The target is PTS sugar transporter subunit IIA from Paenibacillus.

Target sequence: MSIMTTDKVKMNATAPDKYEAIRMAGQILLDAGHISAEYIDKMLEREEIVSTYVGNGLAIPHGTKESKSFIHSTGISIIQFPQGVDFGEEKAYMVIGIAAQGGEHMEILTGIAVVCSDDENMNKLRSASTPEEIIALFESEMEL

Starting minibinder: MITVRTVMQKLRALAKAADLRPRQQRAFDGLMGELSRLPGDHVLTKREARRIFRRHLDIAQSQ

Every structure and effect described here is a computer prediction, not a measurement.

## Position 13

The binder's Ala13, in helix 1, rests against the target's Val54. True or false: A13G boosts predicted affinity? False; it drops, and no reliable bound arrangement emerges. Glycine probably costs both a hydrophobic contact and helix stability.

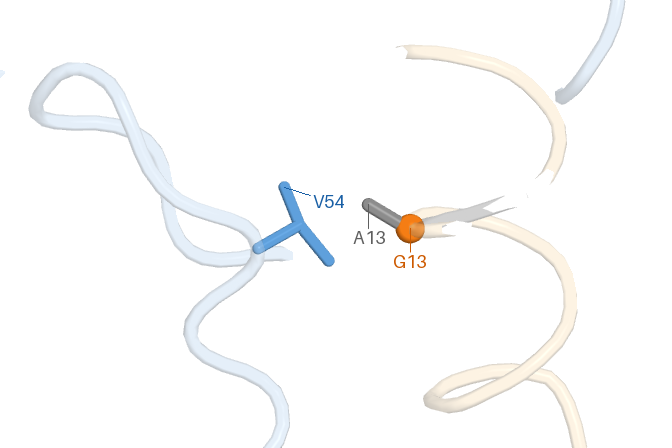
A13G beside target Val54, with old side chains gray, new ones orange and target residues blue. Each close-up shows one of several predicted models, with close polar atoms joined by dashes; the text counts only contacts that most of the models share.

## Positions 24 and 53

The binder's Gln24 touches target Met106, and its Phe53 covers target Thr110 and Val114. With Q24K+F53R, would we expect a firmer hold? No, a weaker one, with no dependable placement. Positive charges may suit these largely nonpolar surfaces poorly.

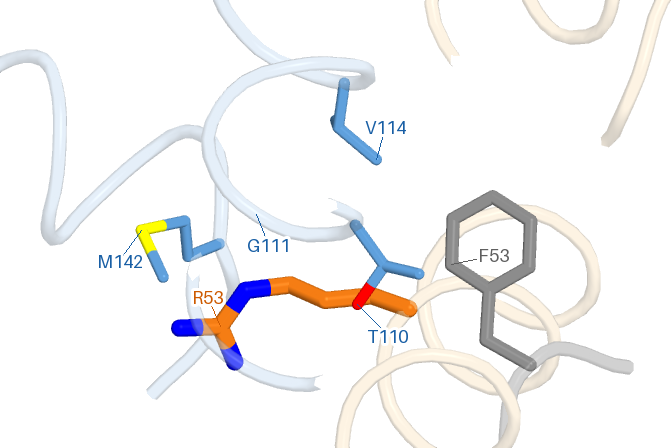
F53R near target Thr110, Val114 and Met142.

## Positions 6 and 20

The binder's Thr6 grazes target Ser117, while its loop residue Leu20 leans on target Met106. Does T6Q+L20A help or hurt predicted binding? It hurts, leaving the complex uncertain. Trimming leucine may remove useful hydrophobic contact, though either mutation could be responsible.

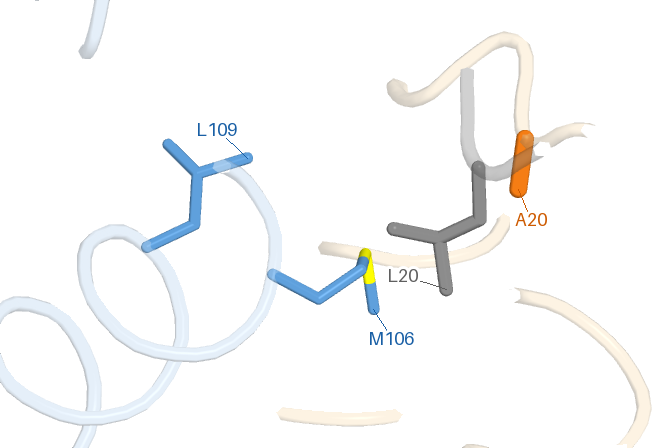
L20A near target Met106 and Leu109.

## Positions 20 and 24

Binder residues Leu20 and Gln24 both meet the target's Met106. True or false: L20S+Q24R raises predicted affinity? False; it falls, and the mutant finds no convincing seat. Serine and arginine plausibly make poor neighbors for a greasy methionine.

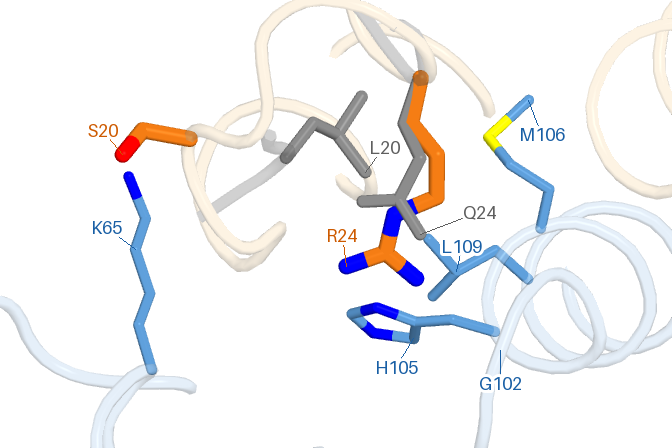
L20S+Q24R near target Gly102, His105, Met106 and Leu109.

## Positions 17 and 19

The binder's Ala17 touches target Thr52 and Ile60, and its backbone hydrogen-bonds to target Arg46 and His62. Nearby, binder Asp19 forms a salt bridge with that arginine. Would A17M+D19G be expected to grip more firmly? No, less firmly, and its placement is unclear. Losing the charge pair is one possible cause.

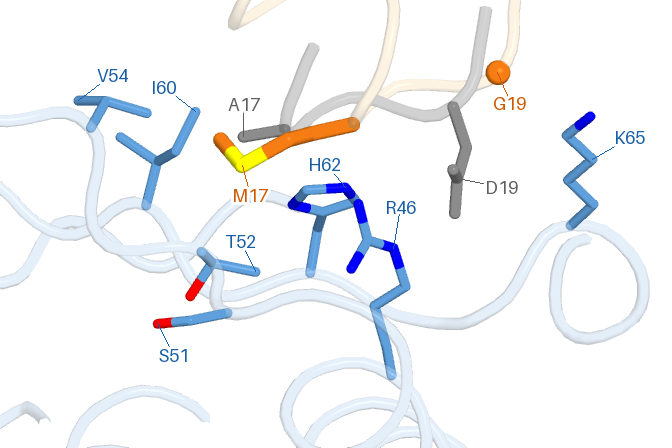
A17M+D19G near target Arg46, Thr52, Ile60 and His62.

## Positions 10 and 14

In the binder's helix 1, Lys10 lies against target Ala113 and Cys116, and Leu14 against target Val54, Ile60, Leu109, Ile112 and Ala113. Is K10E+L14P predicted to help or hurt? It hurts, and no trustworthy complex appears. Proline probably disrupts the helix, while glutamate brings charge to a nonpolar patch.

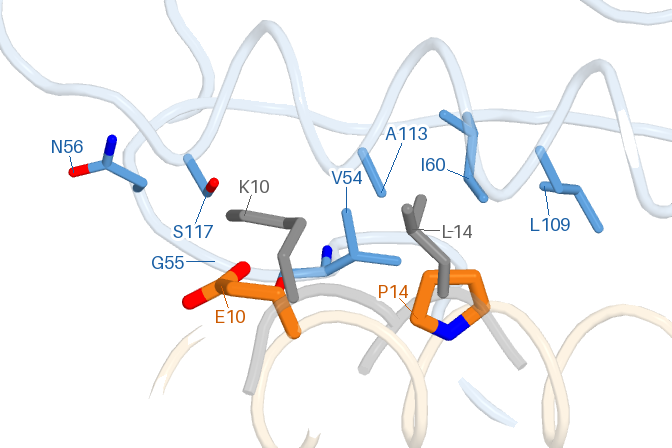
K10E+L14P near target Val54, Ile60, Leu109 and Ala113.

## Positions 10 and 17

Again the binder's Lys10 touches target Ala113 and Cys116, and its Ala17 bonds to target Arg46 and His62. True or false: K10M+A17M lifts predicted affinity? False; it stays about level, so the starting design remains the baseline.

Binder Met10 additionally reaches target Val54 and Leu58. Binder Met17 touches target Ile60, His62 and Ile98, but the backbone hydrogen bonds disappear. Gains and losses may cancel.

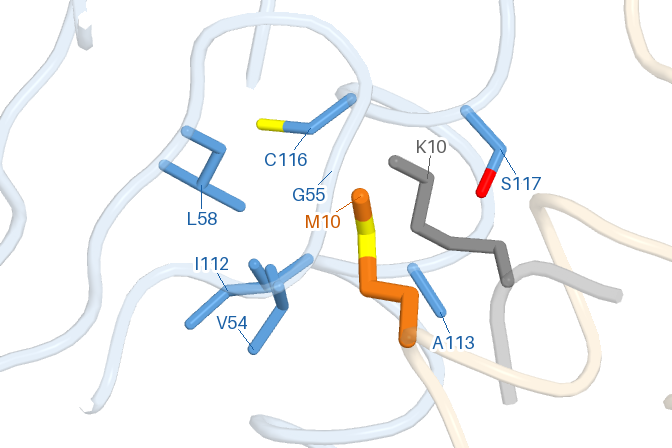
K10M among target Val54, Leu58, Ala113 and Cys116.

## Positions 10 and 53

The binder's Lys10 sits by target Ala113 and Cys116, and its Phe53, in helix 3, by target Thr110 and Val114. With K10M+F53L, is the predicted hold firmer? Yes, much firmer, and this mutant becomes the baseline.

The binder shifts. Its Met10 spans target Val54, Asn56, Leu58, Ala113, Cys116 and Ser117, while its Leu53 keeps phenylalanine's partners. A flexible, uncharged chain seems to suit this mostly hydrophobic pocket, although the two mutations are not separated here.

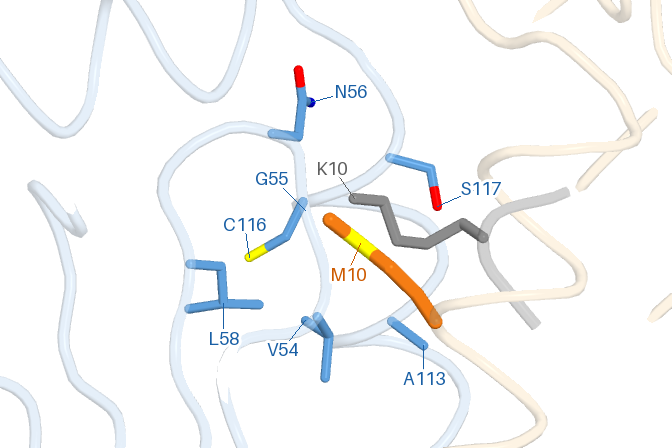
K10M among target Val54, Asn56, Leu58, Ala113, Cys116 and Ser117.

## Positions 18 and 54

The binder's Ala18 brushes target Ala100, Gly103 and Leu109, and its Arg54 forms a salt bridge with target Glu143. Does A18V+R54P help or hurt predicted binding? It hurts badly, with no credible bound arrangement. Proline removes the charge and probably distorts helix 3; valine's share is unknown.

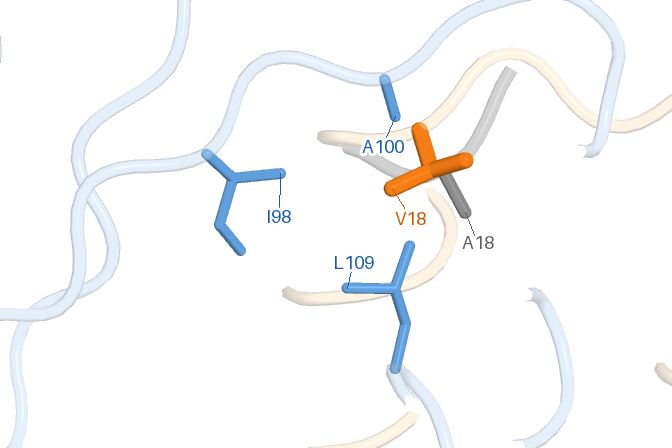
A18V near target Ile98, Ala100 and Leu109.

## Positions 21 and 24

The binder's Arg21 touches target Gly102. Its Gln24 touches target Met106 and hydrogen-bonds to the backbone of target Gly103. True or false: R21S+Q24E improves predicted affinity? False; it falls sharply.

Binder Ser21 has no lasting partner, and binder Glu24 bonds to target His105 instead. The binder shifts, pulling its Thr6 and Val7 off target Ser117, which may outweigh the new bond.

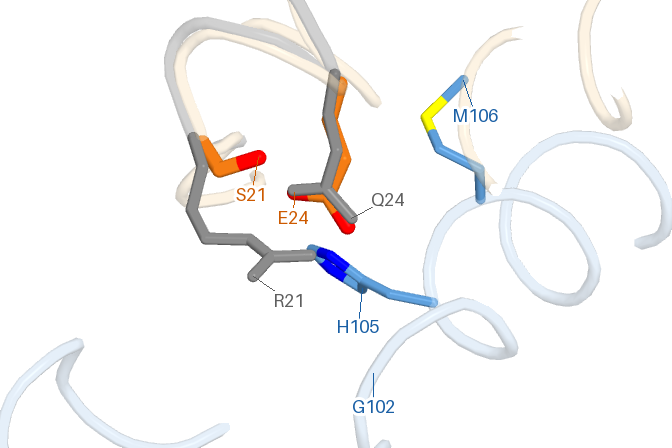
R21S+Q24E near target Gly102, His105 and Met106.

## Positions 2 and 9

The binder's Ile2 rests on target Asp118, and its Gln9 hydrogen-bonds to the backbone of target Val54. Would I2V+Q9E be expected to hold more tightly? No, far less tightly.

Binder Val2 keeps its contact, but binder Glu9 disengages, and the binder moves so that its Met10 leaves target Val54. Unlike glutamine, a charged glutamate side chain cannot donate a hydrogen bond, which may explain the loss.

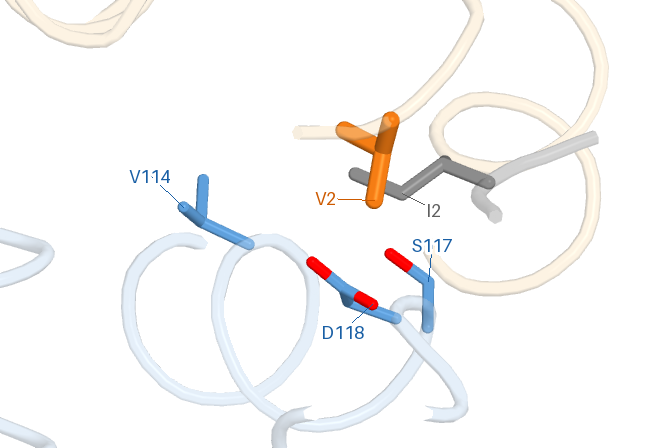
I2V near target Val114, Ser117 and Asp118.

## Position 57

The binder's Leu57, in helix 3, contacts target Met106 and Thr110. Does L57M help or hurt predicted binding? Neither, and the baseline stands. Methionine keeps the same partners, though binder Leu53 loses target Val114. Either hydrophobic chain seems adequate here.

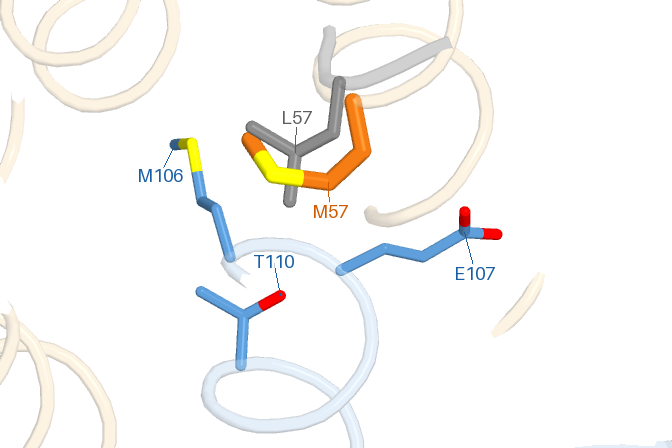
L57M near target Met106, Glu107 and Thr110.

## Positions 48 and 56

Neither Glu48 nor His56, in the binder's helix 3, touches the target consistently. True or false: E48Q+H56W boosts predicted affinity? True, it rises, and this mutant is the new baseline.

Binder Gln48 stays unengaged, but binder Trp56 covers target Met106 and Thr110 and hydrogen-bonds to the threonine. The binder also shifts, adding a backbone bond between its Met1 and target Asp119. Tryptophan's broad ring and NH donor offer a likely explanation, though it is never tested alone.

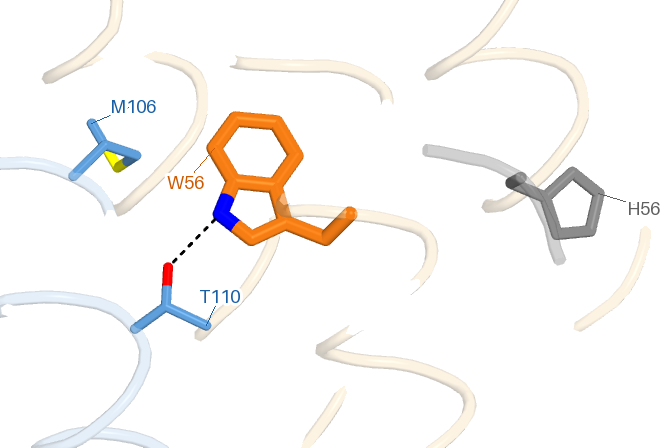
H56W beside target Met106 and Thr110.

## Positions 17 and 57

The binder's Ala17 now only skims target Arg46, His62, His105, Met106 and Leu109, while its Leu57 lies on target Met106 and Glu107. With A17K+L57Q, should we predict a firmer grip? No, a much weaker one.

Binder Lys17 reaches target His62, His105 and Leu109, but binder Gln57 loses target Met106, and the binder's Arg50 and Leu53 also shed contacts. A polar residue at 57 may loosen helix 3, or lysine may be unwelcome near target Arg46.

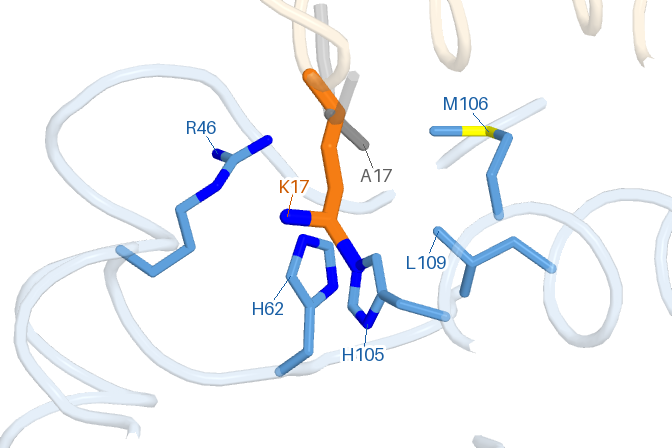
A17K near target Arg46, His62, His105 and Leu109.

## Position 18

The binder's Ala18 makes only glancing contact with target Met106. Is A18Q predicted to help or hurt? Neither, so it is not kept. Glutamine settles against that methionine, but binder Arg50 loses its bond to target Glu143 and binder Arg54 leaves target Leu144, perhaps offsetting the gain.

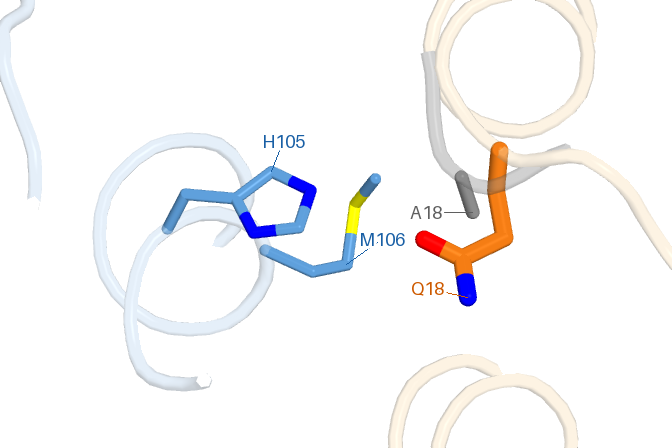
A18Q near target His105 and Met106.

## Positions 1 and 17

The binder's Met1 bonds through its backbone to target Asp118 and Asp119, and its Ala17 sits lightly by target Arg46 and His62. True or false: M1N+A17G increases predicted affinity? False; it stays about level, and the baseline is unchanged.

Binder Asn1 retains the bond to target Asp119, and binder Gly17 just grazes target Arg46. Neither original side chain appears essential.

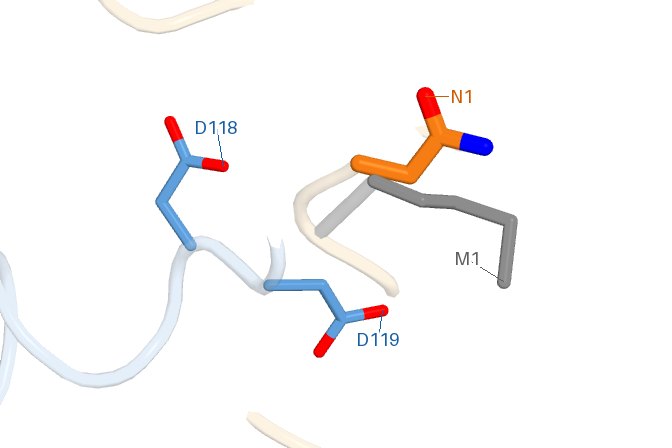
M1N beside target Asp118 and Asp119.

## Positions 14 and 17

The binder's Leu14 nestles against target Met106 and Leu109, which its Ala17 only brushes. Would L14W+A17Q be expected to hold more firmly? No, far less firmly.

Binder Trp14 keeps only target Leu109, binder Gln17 meets target Arg46, and binder Trp56 loses packing against target Thr110. The added bulk may keep the helices from seating together.

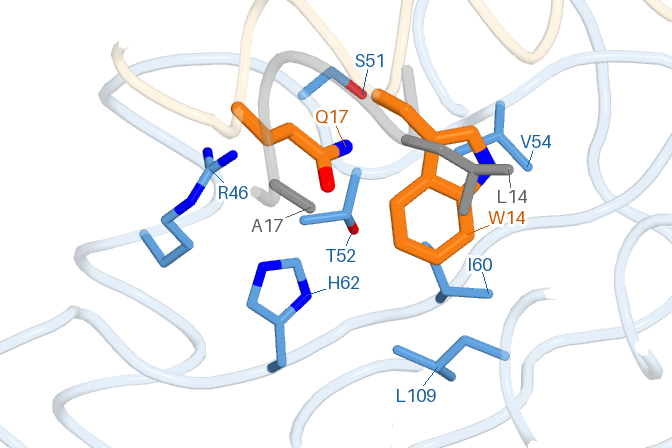
L14W+A17Q near target Arg46, Ile60, His62 and Leu109.

## Positions 1 and 14

The binder's Met1 bonds to target Asp118 and Asp119, and its Leu14 touches target Met106 and Leu109. Does M1Q+L14A help or hurt predicted binding? It hurts greatly.

Binder Gln1 preserves the backbone bonds, but binder Ala14 no longer reaches the target, and the salt bridge from binder Lys46 to target Asp118 disappears. Losing leucine's hydrophobic contact is the likelier cause.

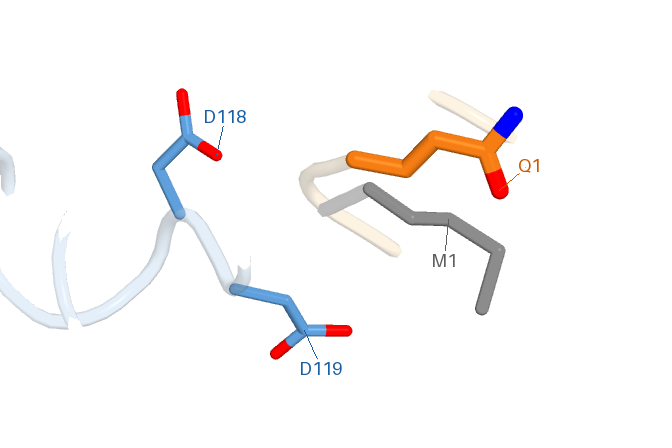
M1Q beside target Asp118 and Asp119.

## Position 53

The binder's Leu53 rests on target Thr110 and Val114. True or false: L53F raises predicted affinity? True, and this mutant becomes the baseline.

The restored phenylalanine keeps those partners and adds target Ala113 and Ser117, presumably because its ring covers more of the target's helix. That suggests K10M drove the earlier gain from K10M+F53L, although the binder has changed since then.

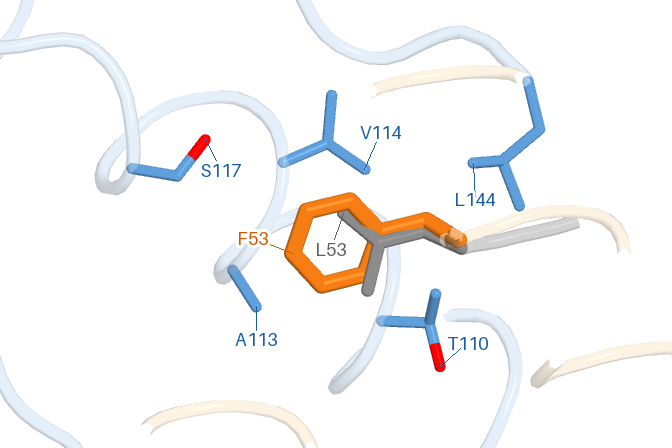
L53F against target Thr110, Ala113, Val114 and Ser117.

## What does this target want?

The best design carries K10M+E48Q+H56W. It forms a confidently modelled complex and is predicted to bind far better than the start.

Final minibinder: MITVRTVMQMLRALAKAADLRPRQQRAFDGLMGELSRLPGDHVLTKRQARRIFRRWLDIAQSQ

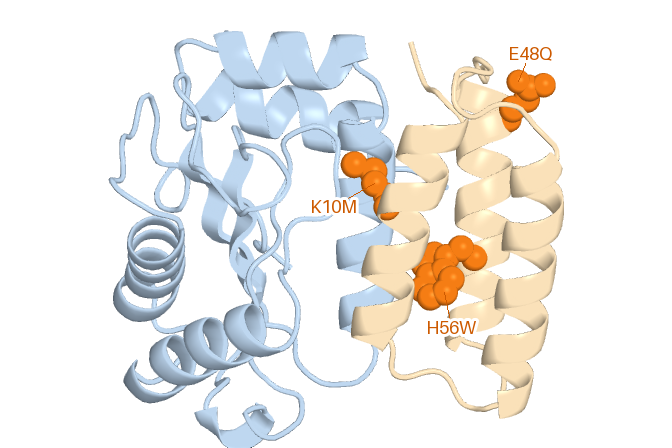
The final complex, with the target pale blue, the binder pale orange and side chains that differ from the start as orange spheres.

The predictions favor hydrophobic coverage of the target's helix from Met106 to Ser117 and the loop around its Val54. On the binder's helix 1, that means methionine at 10, alanine over glycine at 13, and a medium-sized leucine at 14. On helix 3, it means phenylalanine at 53, tryptophan at 56, and leucine or methionine at 57.

Polar contacts surround this core. The binder's Lys46 and Arg50 pair with the target's acidic Asp118 and Glu141, binder Asp19 pairs with target Lys65, and the backbone at binder position 1 bonds to target Asp118 and Asp119. Binder positions 1, 17 and 18 tolerate some substitutions without a predicted gain.

The predictions disfavor proline in the binder's helices, charged or polar replacements in the hydrophobic core, a much larger or smaller residue at 14, and replacing Gln9 or Gln24 with a charge. These warnings come from paired mutations, so the blame on any one position remains an inference.